Designing a minibinder against MoaE

The target is MoaE, a molybdenum cofactor biosynthesis protein from a Thermoplasmata archaeon.

Target sequence: MSPVQALKELGAPGLGGIVLFVGRVRPDRTRLGRVRALTYESHRALALEEFRALEAEARERYEVGRIVIWHRIGTVPVAEPSVVIGAASAHRRAAFDATSMLIERLKSDVPLWKSERVRPGRPLRRRPSRGPARSAG

Starting binder, 76 residues: MEELKKKMKKYLDKRSKAGGYKYSLKLSENDDKISVEVILTKDKSTYRASMKMKKKYGSEEFIKLVLKRFAEELEF

This is the structural model for those sequences.
Amino acid sequence: MSPVQALKELGAPGLGGIVLFVGRVRPDRTRLGRVRALTYESHRALALEEFRALEAEARERYEVGRIVIWHRIGTVPVAEPSVVIGAASAHRRAAFDATSMLIERLKSDVPLWKSERVRPGRPLRRRPSRGPARSAG
Amino acid sequence: MEELKKKMKKYLDKRSKAGGYKYSLKLSENDDKISVEVILTKDKSTYRASMKMKKKYGSEEFIKLVLKRFAEELEF
């Protein structure tokens, strides 16, 4: 999943406005600087049905020519994109409005199981970079 | 909500006994959606998972399937 690839998928003649939203996995909310990953799972058929319904609704409500709704499944390391949403239209207002609606509705309507391993407060000197080896990513 | 909560607790009780872990379950709802949070603890490891879904889906079988896979992945 690549924001650059999504931008290419949204490009078309006559679609001069492109809006792209990239949601990335954020690091630990505290200043303690922990590397964390999120794991996403879903009932595939239900998630795809909701994606299709959201795309159809966006096309009905807005004059958009192309739409991207991509969400990663499996483990997503910190700083990597977990979701890419975008819309392309002839004029910028439709692309902004559609992308905004899709972001909010994806969070609201799509049944994504989000999980993380939580460690209790153990001595901090046992905090190696807890991410998998960089070869995974 | 009470019926769904009762069924989920029954399922989780059975799985936690068989798997040797403890759990907490939080179900809440607003408007037309249900929010689920499950925290599993085995040994000194804690696993947290959550989801929000529309009430209109036949949620019991779906939730059981997700919780089963969740518990299986925590089989350390």

The site centres on a target strand, W113 to V118, which pairs with the binder's third strand. The binder's second helix helps cover target W113, and nearby lie the target's P111 and acidic E41, E49, E50 and D109. All structures and binding changes here are computed, and none is confirmed by experiment. Mutations are always in the binder, and each mutant is made from and compared with the baseline, the best design so far.

Problem: Is K44D+K52V predicted to hold the target more tightly?

Solution: Seemingly not; its modelled grip stays similar, and the baseline stands. Loop position 44 only grazes target P120, and strand position 52 only brushes the region around target S108, before and after. Such light contact may explain the tolerance.

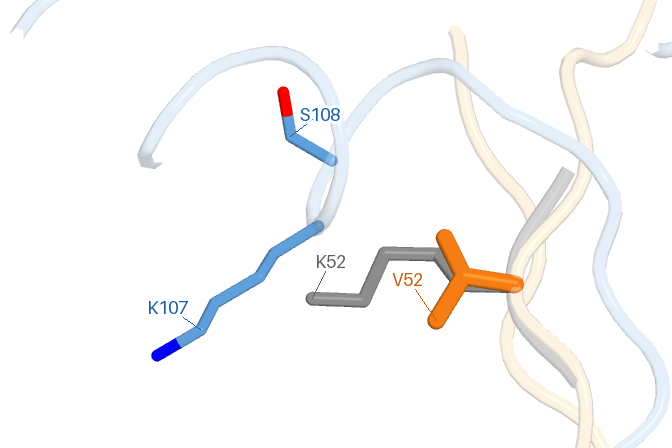
K52V beside target K107 and S108, with the old side chain gray, the new one orange and target residues blue. In every panel, a dashed line is a polar contact in that particular model; the description keeps to bonds found in a majority of the models.

Problem: Does L65H+R69N tend to improve or spoil predicted binding?

Solution: It tends to improve it, and this mutant becomes the baseline. Both positions lie in the second helix. Position 65 has no stable contact in either form, while 69 trades a faint touch on target E41 for one on R127. Elsewhere, binder T46 gains packing and a backbone hydrogen bond with target R119, and binder Y47 hydrogen-bonds to the backbone of target R122. The benefit may therefore be indirect.

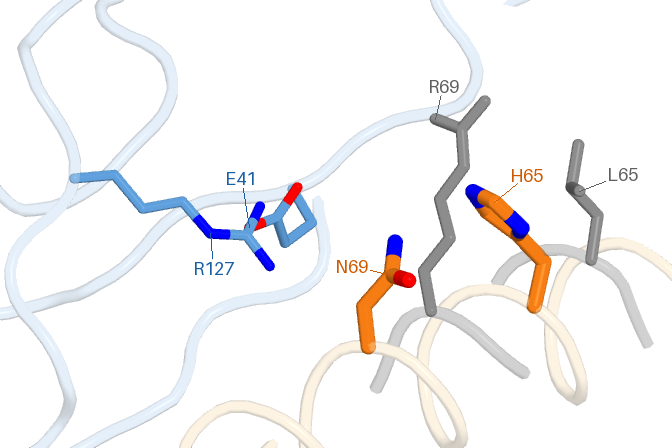
R69N and L65H with target E41 and R127.

Problem: Is T46I+K64M predicted to bind worse than the baseline?

Solution: No, it is predicted to be far better, and both mutations carry forward. On the third strand, I46 still rests against target V118 and R119, though only the backbone bond to V118 survives. Helix position 64 makes no lasting contact either way. Binder M53 and K54 gain backbone bonds to target S108 and D109, and binder K56 gains a salt bridge to target E49, while some other contacts lapse. Isoleucine plausibly suits the nonpolar V118, but neither mutation is tested alone.

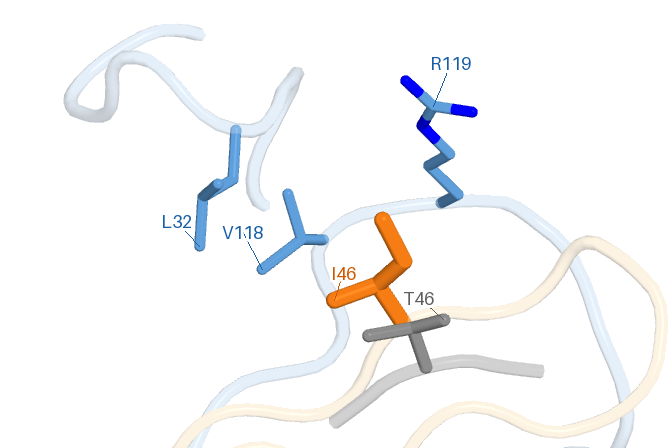
T46I with target L32, V118 and R119.

Problem: Is Y47E+E73D expected to be a stronger binder?

Solution: No, it is predicted to be weaker and is discarded. Strand residue Y47 lies against target R117 and L124; glutamate forms a salt bridge with R117 but loses L124. Helix position 73 also loses its slight touch on L124. The new charge pair may not repay the loss of a broad ring.

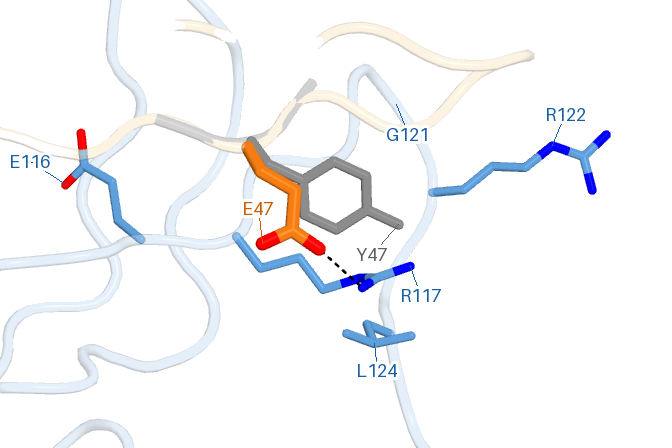
Y47E with target residues including R117 and L124.

Problem: Does V36M+R48L+V66L hold the target more tightly in the model?

Solution: Seemingly not; its predicted grip loosens greatly, and no reliable bound arrangement emerges. In the baseline, which stays, strand residue V36 and helix residue V66 touch target W113, and strand residue R48 pairs with target E116. Larger side chains may crowd the tryptophan, and leucine cannot make arginine's salt bridge.

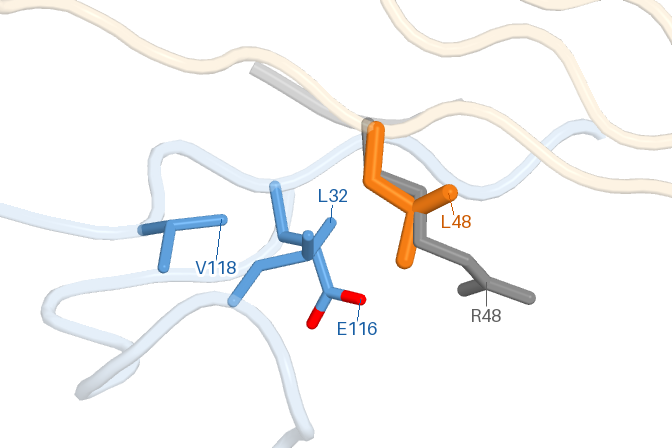
R48L with target L32, E116 and V118.

Problem: Would Y47I+V66S be expected to improve or spoil binding?

Solution: It is expected to spoil it badly and is dropped. I47 keeps target R117 but loses L124. S66 hydrogen-bonds to target W113 but leaves target E41. The hydrogen bonds that binder H65 and N69 make to E41 in this baseline disappear, as does binder K56's salt bridge. One new polar bond seems poor compensation for the lost packing.

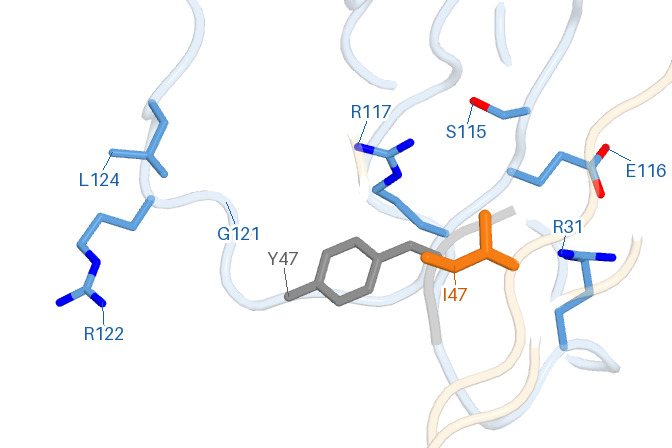
Y47I with target residues including S115, R117 and L124.

Problem: Is K52Q+V66A computed to bind worse than the baseline?

Solution: Yes, it is predicted to be worse, so the baseline holds. Q52 only skims target S108, which the lysine now rests against, and A66 keeps target W113 but loses E41. The backbone bonds to target S108 and D109 and the bridge to E49 also go. Alanine may underfill valine's space, though either mutation could contribute.

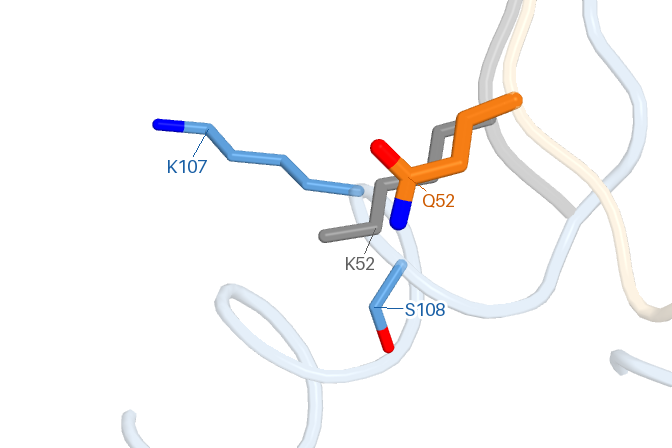
K52Q with target K107 and S108.

Problem: Is Y47D+K54R a stronger binder in the prediction?

Solution: No, it is modelled as weaker and is set aside. D47 trades packing against target R117 and L124 for a salt bridge to R117. On the same strand, R54 loses lysine's bridge to target E50 while staying near the positive target R105. Both losses could matter, and an acid at 47 again accompanies a decline.

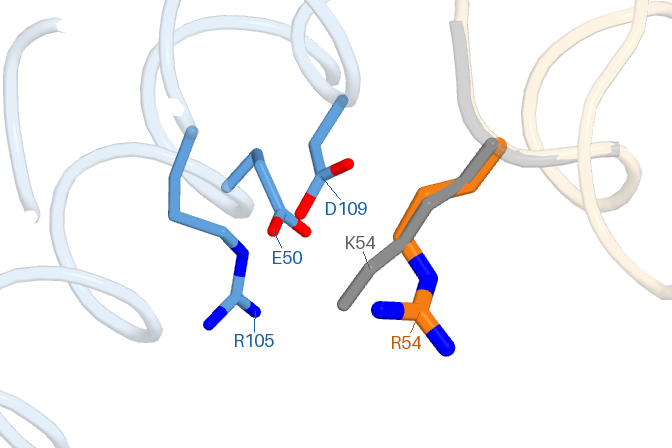
K54R with target E50, R105 and D109.

Problem: Should M53W+F62L grip the target more tightly?

Solution: Seemingly not; its computed grip is far looser, its placement is uncertain, and it is rejected. Strand residue M53 and helix residue F62 both meet target P111 in the baseline, and F62 also covers target S42 and H43. Tryptophan may overfill this patch, while leucine may cover too little of it.

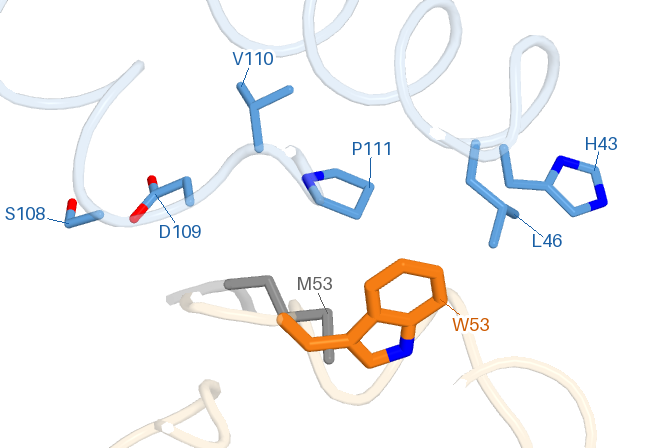
M53W laid onto the earlier design's pose, with target residues including H43, L46 and P111.

Problem: Does K52E+K56L tend to help or harm modelled binding?

Solution: It harms modelled binding severely, leaves no trustworthy complex, and is not kept. Leucine at loop position 56 cannot form lysine's salt bridge with target E49. Glutamate at 52 replaces a lysine lying against target S108, next to the acidic D109. Losing positive charge probably suits this region poorly.

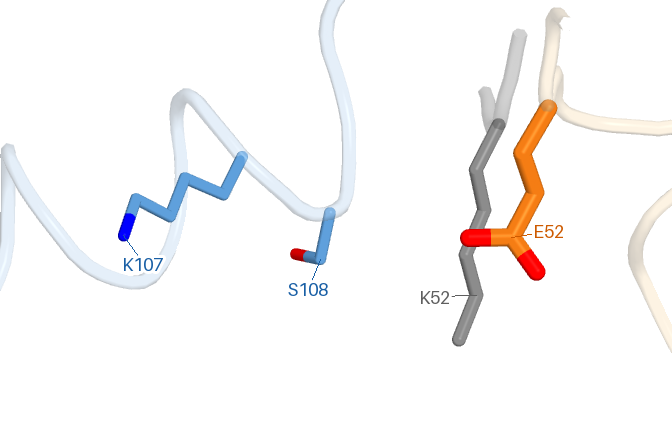
K52E with target K107 and S108.

Problem: Is Y47W+E73M expected to bind worse than the baseline?

Solution: No, it is predicted to be about equivalent, and the baseline is unchanged. W47 still lies against target R117, M73 only grazes target S115 instead of L124, and binder I39 picks up target L32. Set beside the mutants with glutamate, aspartate or isoleucine at 47, this suggests a preference for an aromatic ring, although each has a second mutation.

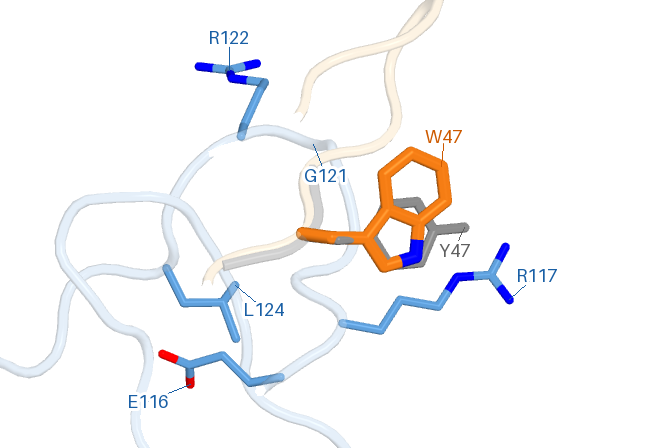
Y47W with target residues including R117, R122 and L124.

Problem: Is K33T+A49E+K56Y predicted to be a stronger binder?

Solution: No, it is predicted to be far weaker, cannot be placed reliably, and is discarded. Strand residue A49 nestles against target W113 and S115, where a larger, charged side chain probably fits badly. The other mutations remove the lysines that bridge to target D109 and E49, so the cause may be shared.

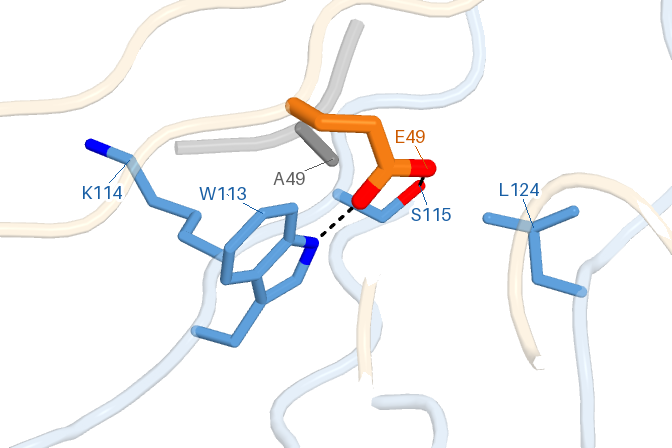
A49E with target W113, K114, S115 and L124.

Problem: Is R48N+K52Q+V66L likely to improve or spoil binding?

Solution: It is predicted to spoil it greatly, and the baseline stays. N48 keeps the backbone bond to target E116 but replaces the salt bridge with a hydrogen bond. Q52 slackens against target S108, while L66 retains target E41 and W113. As in the earlier K52Q mutant, the backbone bonds to target S108 and D109 and the bridge to E49 vanish. Lost charge pairing is one plausible cause.

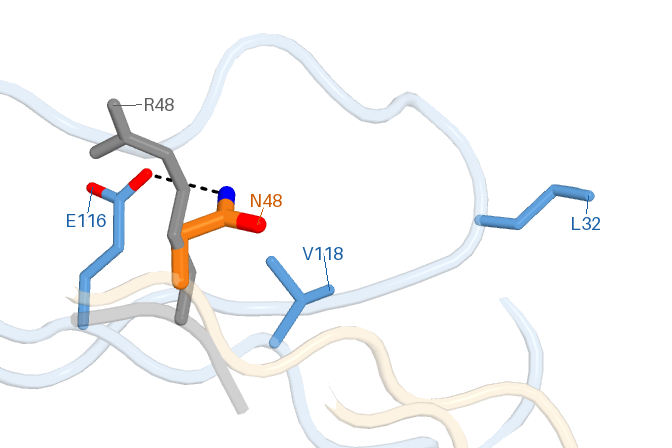
R48N with target L32, E116 and V118.

Problem: Does I46Y+A49Q bind worse than the baseline in the model?

Solution: Yes, it is modelled as far worse, with no dependable bound structure, and is dropped. Both mutations enlarge strand residues that already touch the target, I46 at V118 and R119, and A49 at W113 and S115. Together with the A49E mutant, this hints that position 49 has little spare room.

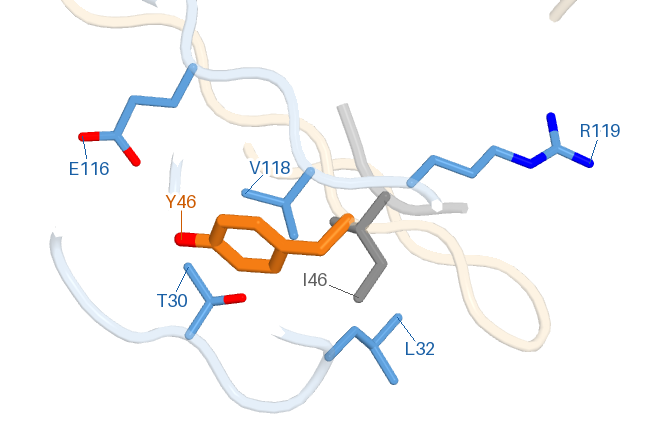
I46Y with target residues including L32, V118 and R119.

Problem: Is S45K+F62I computed to be a stronger binder?

Solution: No, it is computed to be far weaker, its position is unresolved, and it is rejected. Strand residue S45 only brushes target R119 and P120, whereas binder F62 covers target S42, H43 and P111. Both mutants lacking that ring fare badly, so its loss is the likelier cause, though neither isolates it.

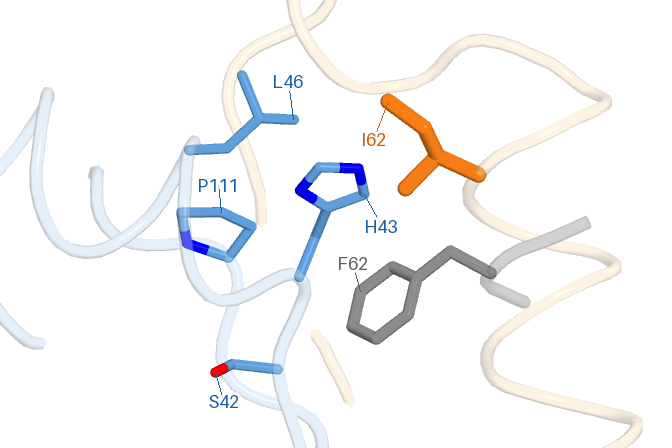
F62I with target S42, H43, L46 and P111.

Problem: Is K33H+Y57S+F76I predicted to hold on more tightly?

Solution: Seemingly yes; its modelled grip tightens, and it becomes the baseline. On the second strand, H33 stays against target S108 and D109, with a hydrogen bond to D109 replacing the salt bridge. Loop residue S57 gives up tyrosine's contacts with target E49, E50 and P111 and only grazes L46. Terminal position 76 has no stable contact either way. Binder K56 gains a bridge to target E50, perhaps because the tyrosine makes way, but the contacts do not fully explain the gain.

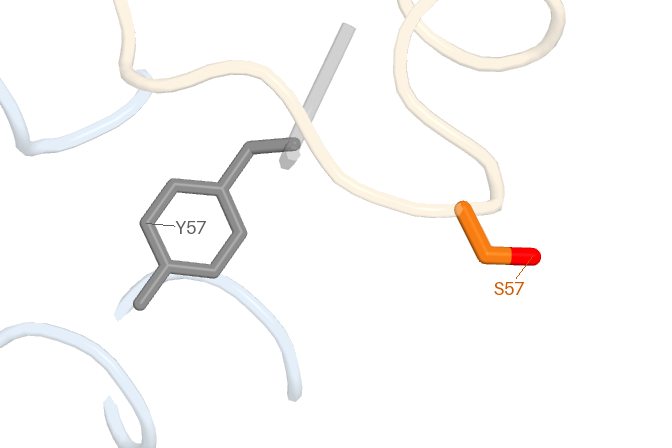
Y57S with the old binder laid onto the new pose and no target residue close enough to draw.

This mutant is the best design overall and is predicted to bind far better than the start, with a confidently modelled interface. It carries K33H+T46I+Y57S+K64M+L65H+R69N+F76I.

Final sequence: MEELKKKMKKYLDKRSKAGGYKYSLKLSENDDHISVEVILTKDKSIYRASMKMKKKSGSEEFIMHVLKNFAEELEI

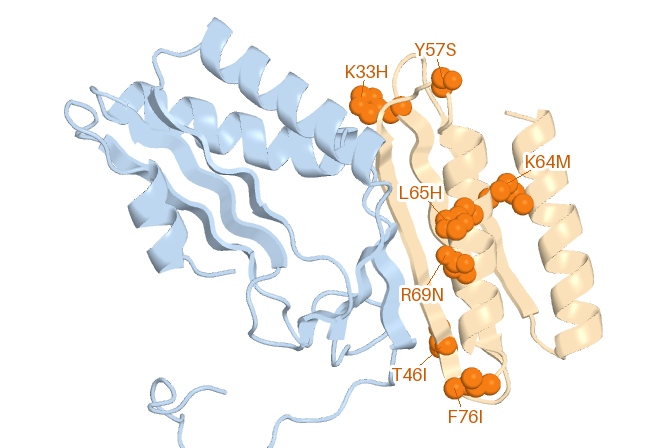
The whole final complex, with the target pale blue, the binder pale orange and side chains that differ from the start as orange spheres.

The predictions favor a binder strand whose backbone pairs with target V118, E116, K114 and D109 through positions 46, 48, 50 and 54. Along it they favor isoleucine at 46, an aromatic ring at 47, arginine at 48 opposite target E116, and a small alanine at 49. Nonpolar binder residues V36, M51, V66 and F70 surround target W113, while binder M53 and the aromatic F62 cover target P111. The target's acids are best met by lysines at 54 and 56 and by hydrogen-bonding side chains at 33, 65 and 69. Because the mutations come in groups, each preference is an inference, but the predictions argue against acids at 47, bulk at 49 or 53, replacing V66 or F62, and removing the positive charge at 48 or 56.